# Editing a nanobody against a YdhG-like domain protein

The target is a YdhG-like domain-containing protein from an unclassified member of the Microbacteriaceae, and the sequence may represent just one domain of it. The site is mostly helical surface near its N-terminus, bordered by a loop and a short stretch of strand.

Target sequence: MPKPTPESVDAYLAGLDAPHRELMSAILDFALTEFPGTTTTIAWKKPHVKLGSEYVLGLEALTHHLFFHPFSEKIITDFASRLTEYKTGKRSIQIPLGWEFDSELMRDILSARIAQVG

The binder is a 123-residue nanobody (VHH), numbered sequentially along the chain rather than by an antibody scheme.

Starting nanobody: QVQLVESGGGLVQAGGSLRLSCAASGATVSDLNMTWFRQAPGKEREFVAAVSSKGGTTTYLPSVKGRFTISRDNAKNTVYLQMSSLKPEDTAVYYCGGGYVSYGVDSERYPYWGQGTQVTVSS

The predicted pose of the binder on its target:
Amino acid sequence: MPKPTPESVDAYLAGLDAPHRELMSAILDFALTEFPGTTTTIAWKKPHVKLGSEYVLGLEALTHHLFFHPFSEKIITDFASRLTEYKTGKRSIQIPLGWEFDSELMRDILSARIAQVG
Amino acid sequence: QVQLVESGGGLVQAGGSLRLSCAASGATVSDLNMTWFRQAPGKEREFVAAVSSKGGTTTYLPSVKGRFTISRDNAKNTVYLQMSSLKPEDTAVYYCGGGYVSYGVDSERYPYWGQGTQVTVSS
Repeated sequence: MPKPTPESVDAYLAGLDAPHRELMSAILDFALTEFPGTTTTIAWKKPHVKLGSEYVLGLEALTHHLFFHPFSEKIITDFASRLTEYKTGKRSIQIPLGWEFDSELMRDILSARIAQVG
Repeated sequence: QVQLVESGGGLVQAGGSLRLSCAASGATVSDLNMTWFRQAPGKEREFVAAVSSKGGTTTYLPSVKGRFTISRDNAKNTVYLQMSSLKPEDTAVYYCGGGYVSYGVDSERYPYWGQGTQVTVSS
């Protein structure tokens, strides 16, 4: 049976264990604080950050990490030299649960994505 | 299923003190970003104070900074707003709100709210 769509980002977070919830909420709080005008929503059954109608960031809790989706293959390639210690896909970055929050990297990635949509 | 219940409001003379309580159920209060807002008759809801989850960072409306203190008692699963040096302009219904994400002063985005408790400060 397909997973039910969470009612809200807070409902999604409520269903996570503490390590996933703490990391995901920290990323969401950072995005909202550093980029005024952004909002959170559920899309594709997962938490997202939007600026207006445009998706800036998607997040998903997986067993041992979070998937971080900047919605841009170009961002993954442009940031490749700064992502050498991360597992990446075509448009995703795996953030391990023990990650020490790298605010400069996060800011720069989100700034690049916001520049693309805005 | 998260429920927040405020208590501790009442009538107090200017210069006096009150402590408001916000008891949480259905969630552990230390996991939530907790906030107090207030609404005076004929005015929009106004941010008063917040305490972040885990880190305990506090933020205050400038006009109450130094007079109000937000705190958390994890053993009682409760957040408090200690109000001192109260002024007639502090008269309002005080609402406790919360969420796993901090929405700052944007009260409309917090998913969990109590029913409010009346504070009336007489001159």

All structures and changes in binding here come from computation, with nothing measured.

In the starting model, nanobody D31 (CDR1) and K54 (CDR2) form salt bridges with target R21 and E22, respectively. CDR3 supplies the rest through Y100, V101, S102, Y103, R109 and P111, several of which meet target D10. Each candidate is made from, and compared with, the baseline, meaning the best design so far. All edits are in the nanobody.

## D31->N/R109->Y

D31->N/R109->Y is predicted to impair binding severely. In the baseline, D31 pairs with target R21, while R109 rests against target T39. The candidate removes both charges and yields no reliable bound structure, so its new contacts are unknown. Either edit could be responsible, and neither is kept.

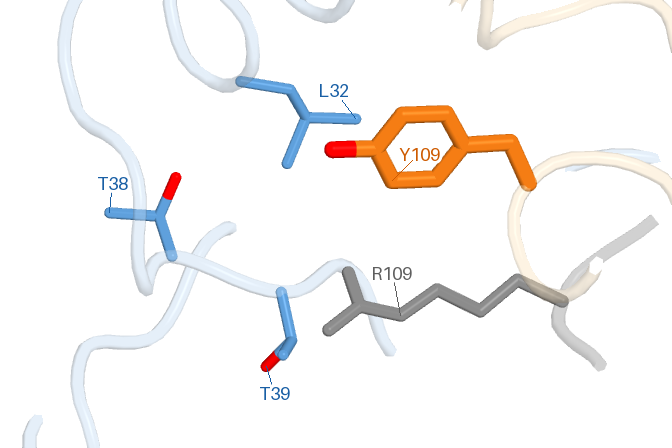
R109->Y is overlaid on the baseline pose near target L32, T38 and T39, with the old side chain gray, the new one orange and target residues blue. Throughout, dashed lines are the polar contacts of just the one model drawn; the discussion ignores those that don't recur across predictions.

## Y100->W

For Y100->W, the prediction is that binding worsens. The tyrosine lies against target D10, L13, A14 and R21, and its backbone hydrogen-bonds to D10. With tryptophan, the binding mode becomes uncertain. The larger ring system may fit poorly on a patch that accommodates tyrosine, and Y100 stays.

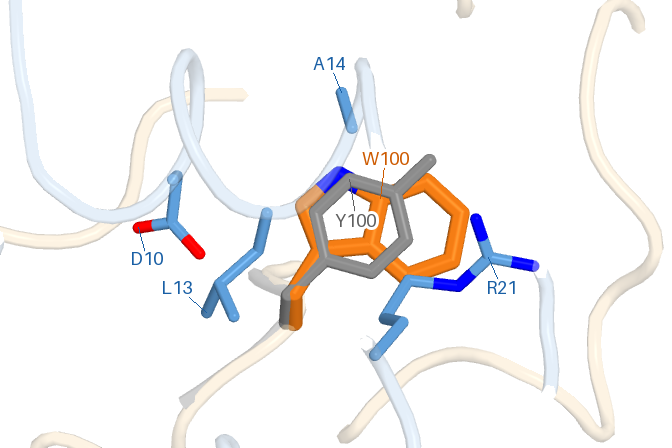
Y100->W is shown with target D10, L13, A14 and R21.

## P111->E

P111->E, when placed in the baseline, is predicted to shift binding unfavorably. Proline sits against target D10, whereas the glutamate version cannot be positioned with confidence. Bringing a longer, negatively charged side chain up to an aspartate is a plausible cause. The edit is dropped.

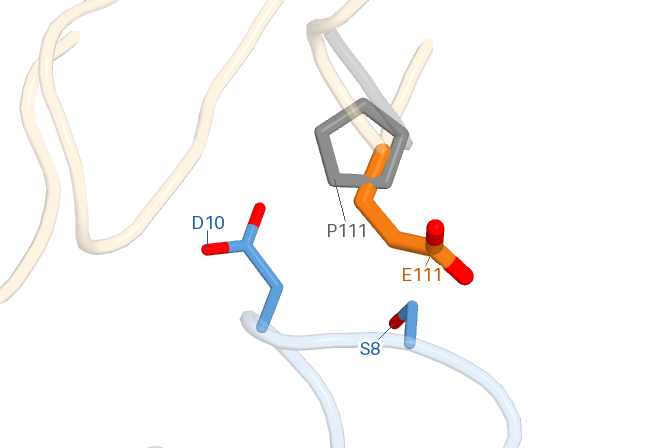
P111->E appears beside target S8 and D10.

## D31->N

D31->N on its own is expected to weaken binding a great deal. Asparagine is about the size of aspartate but is neutral, so it cannot preserve the salt bridge to target R21, and no dependable pose emerges. This points to the charge as important. The edit also suffices to explain the first candidate's result, leaving the effect of R109->Y unknown. D31 is retained.

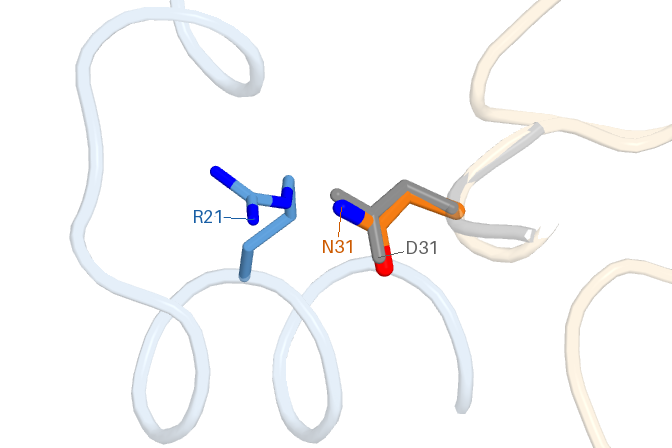
D31->N is superimposed on the baseline pose next to target R21.

## N33->P

With N33->P, predicted binding gets much worse. N33, in CDR1, only grazes target D29, so lost contact hardly explains why the proline version has no convincing placement. Proline restricts the backbone and lacks an amide hydrogen, which may distort the loop. The baseline is unchanged.

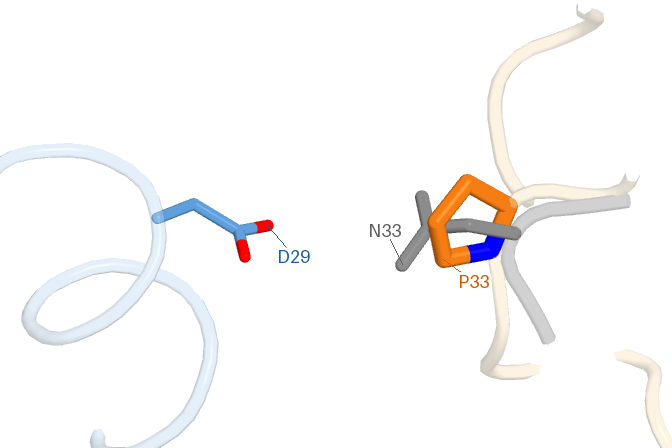
N33->P is laid onto the baseline pose beside target D29.

## Y100->V

Putting Y100->V into the baseline moves predicted binding sharply downward, and the complex is no longer modelled reliably. Valine is short and branches close to the backbone, so it presumably cannot cover the surface that tyrosine spans from target D10 to R21. It is not adopted.

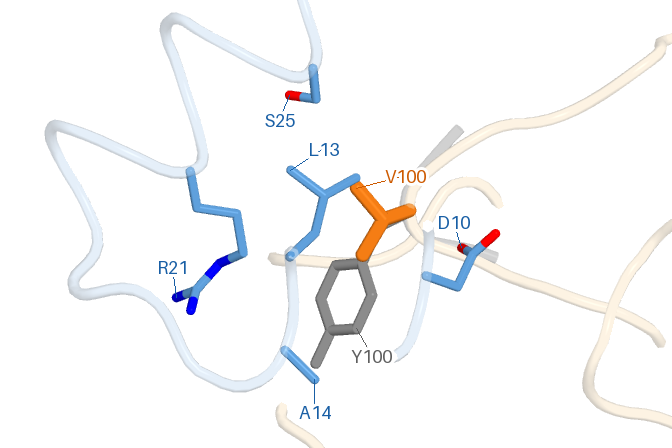
Y100->V is overlaid on the baseline pose among target D10, L13, A14, R21 and S25.

## Y103->A

Y103->A impairs predicted binding. This tyrosine hydrogen-bonds to target D10 and leans on target L32. Alanine removes both ring and hydroxyl, and the resulting pose is too uncertain to show which is missed more. Y103 remains.

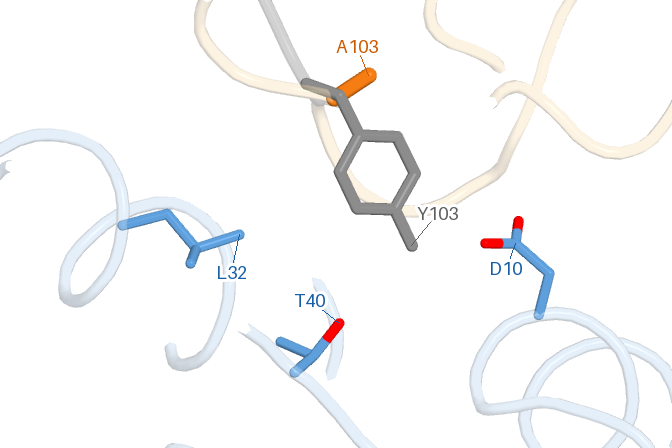
Y103->A is drawn with target D10, L32 and T40.

## G99->N/Y103->L

The computed consequence of G99->N/Y103->L is far weaker binding. Leucine is hydrophobic, but its side chain cannot replace tyrosine's hydrogen bond to target D10. Asparagine adds bulk where G99 just brushes that same aspartate, and it may restrict the shape of CDR3. No trustworthy complex results, the two effects cannot be separated, and both edits are discarded.

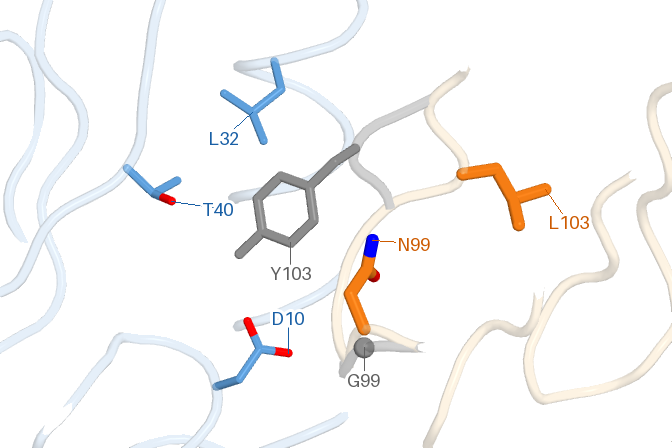
G99->N/Y103->L is superimposed on the baseline pose with target D10, L32 and T40.

## D31->E/Y100->I

D31->E/Y100->I, added to the baseline, is expected to set binding back heavily. Glutamate keeps the charge that pairs with target R21 but holds it farther out, while isoleucine replaces the ring lying on target L13 and A14. The new contacts are unresolved. Given the valine result, isoleucine is a reasonable suspect, but glutamate is never tested alone. Neither carries forward.

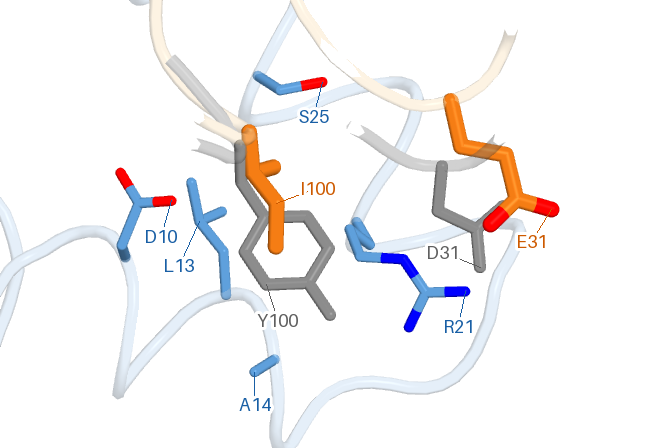
D31->E/Y100->I is shown with target D10, L13, A14, R21 and S25.

## Y100->M

Y100->M is predicted to cost a large amount of binding. Methionine is long, unbranched and flexible, yet it too gives no well-defined pose in place of tyrosine's packing on target D10, L13, A14 and R21. Taken with the other replacements, this suggests that hydrophobicity alone is insufficient and that a flat ring of tyrosine's size suits the patch. Tyrosine stays.

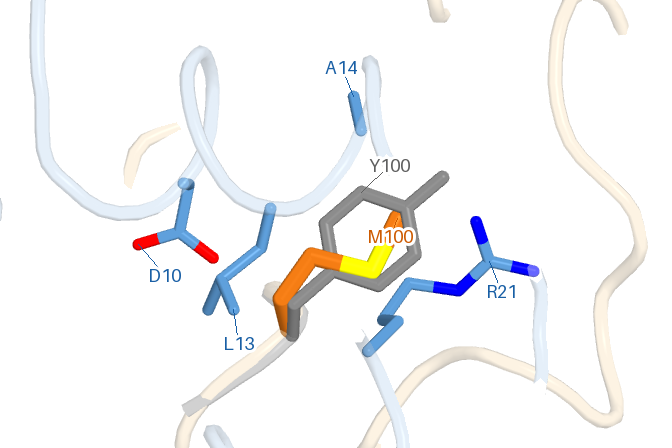
Y100->M is laid onto the baseline pose with target D10, L13, A14 and R21.

## N33->R

For N33->R, the prediction is that binding improves greatly. Where asparagine hardly reaches target D29, arginine forms a salt bridge with it. The long, positive side chain probably accounts for the gain by turning a marginal contact into a charge pair.

Elsewhere, the backbone of nanobody Y100 gains a hydrogen bond to target S25. Nanobody D31 also comes close to target E22, a potentially repulsive pairing that does not cancel the predicted benefit. This candidate becomes the baseline.

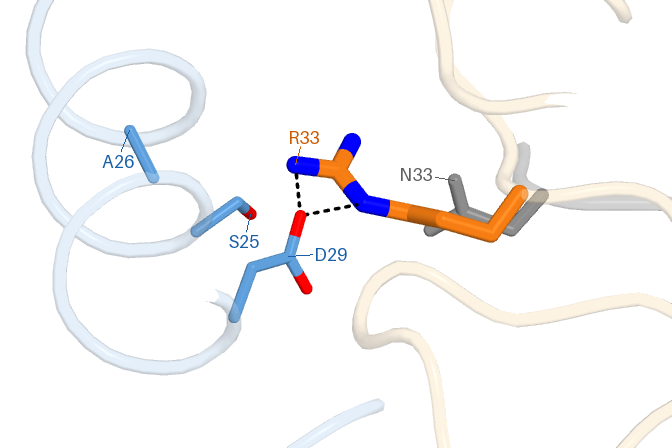
N33->R appears with target S25, A26 and D29.

## D31->G/Y103->F

D31->G/Y103->F, placed in the new baseline, shifts predicted binding very unfavorably and leaves the pose in doubt. Glycine removes the like charge near target E22, but also the salt bridge to target R21. Phenylalanine retains the ring that lies against target D10 and L32, but lacks the hydroxyl for hydrogen bonding to D10. Either loss could matter, so this does not establish that the hydroxyl is essential. Both edits are dropped.

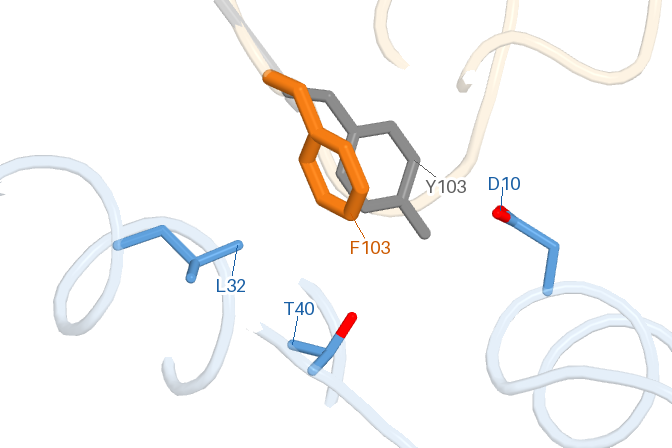
Y103->F is shown with target D10, L32 and T40.

## V105->K/P111->A

V105->K/P111->A is predicted to improve binding. Neither valine nor lysine at 105 makes a lasting contact with the target. Alanine at 111 keeps the packing against target D10 and adds a backbone hydrogen bond to it, which fits with alanine having the amide hydrogen that proline lacks. Meanwhile, nanobody Y103 trades its contact with target L32 for one with target T40.

The new hydrogen bond is an appealing explanation, but neither edit is isolated, and lysine could act indirectly. Both join R33 in the baseline.

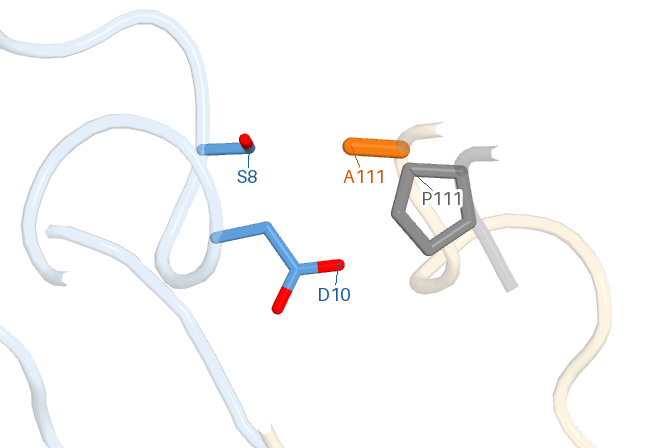
P111->A is drawn beside target S8 and D10.

## Y110->T/A111->L

With Y110->T/A111->L, computed binding falls steeply. Y110 has only a glancing contact with target D10, though its ring might help support CDR3. Leucine may crowd the spot where A111 packs and hydrogen-bonds against D10. With two edits and no credible bound model, both explanations remain guesses. The baseline stands.

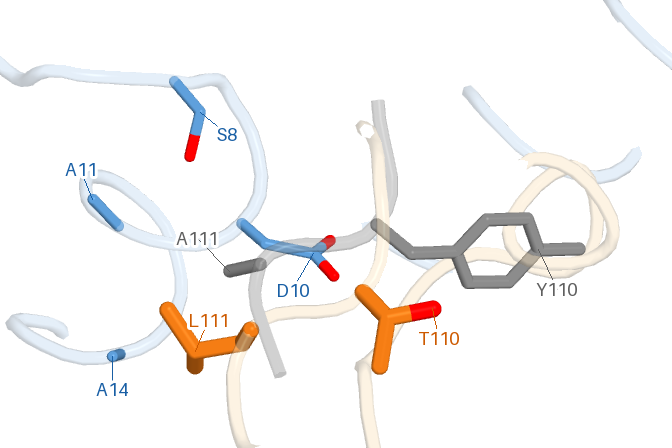
Y110->T/A111->L is shown with target S8, D10, A11 and A14.

## A111->H

A111->H, introduced into the baseline, is predicted to weaken binding. Histidine preserves both the backbone hydrogen bond and the packing against target D10, so the contacts do not explain the decline. A preference for a compact residue would fit this result along with those for glutamate and leucine. A111 is kept.

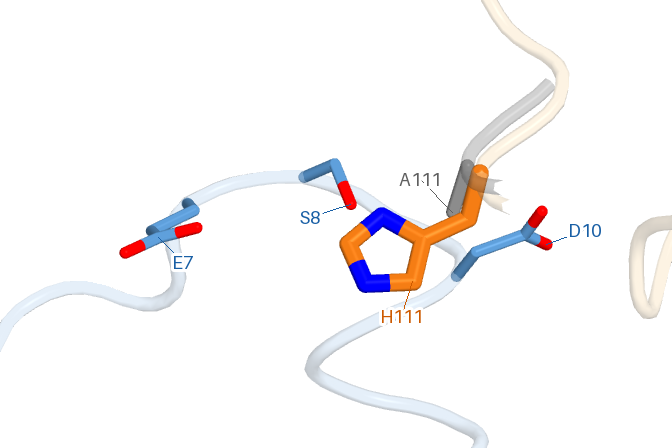
A111->H appears with target E7, S8 and D10.

## The final design and what the target favors

The best design overall carries N33->R/V105->K/P111->A. It is predicted to bind far better than the starting nanobody, and its interface is modelled with confidence.

Final nanobody: QVQLVESGGGLVQAGGSLRLSCAASGATVSDLRMTWFRQAPGKEREFVAAVSSKGGTTTYLPSVKGRFTISRDNAKNTVYLQMSSLKPEDTAVYYCGGGYVSYGKDSERYAYWGQGTQVTVSS

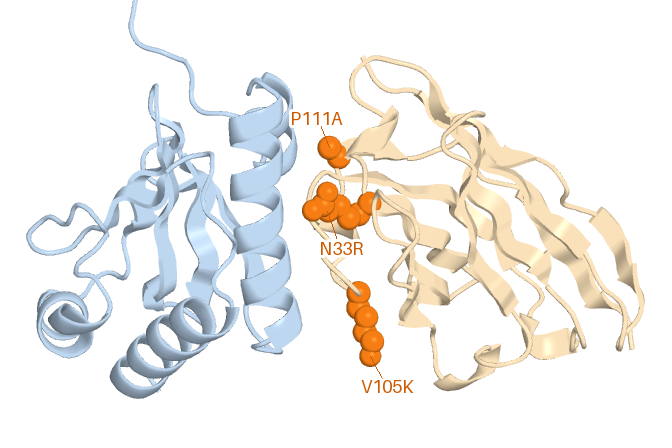
The whole final complex shows the target in pale blue, the nanobody in pale orange and the side chains that differ from the start as orange spheres.

In CDR1, the predictions favor complementary charges: aspartate at 31 for target R21 and arginine at 33 for target D29. The aspartate appears worth keeping even with target E22 nearby.

In CDR3, they favor tyrosine at 100, covering target D10, L13, A14 and R21 while its backbone bonds to D10 and S25. They also favor tyrosine at 103, which bonds to target D10 and rests on D10 and T40. Position 111 seems best served by a small residue whose backbone can bond to D10, although alanine's advantage over proline is seen only alongside K105.

Other modelled contacts have no individual test. Nanobody T28 lies against target R21, V101 meets target L28, the S102 backbone bonds to target D29, and R109 bonds to the backbone of target T40.

The predictions argue against neutralizing position 31, putting proline at 33, replacing Y100 with tryptophan or an aliphatic side chain, trimming Y103 to alanine, or placing an acidic or bulky residue at 111 beside target D10.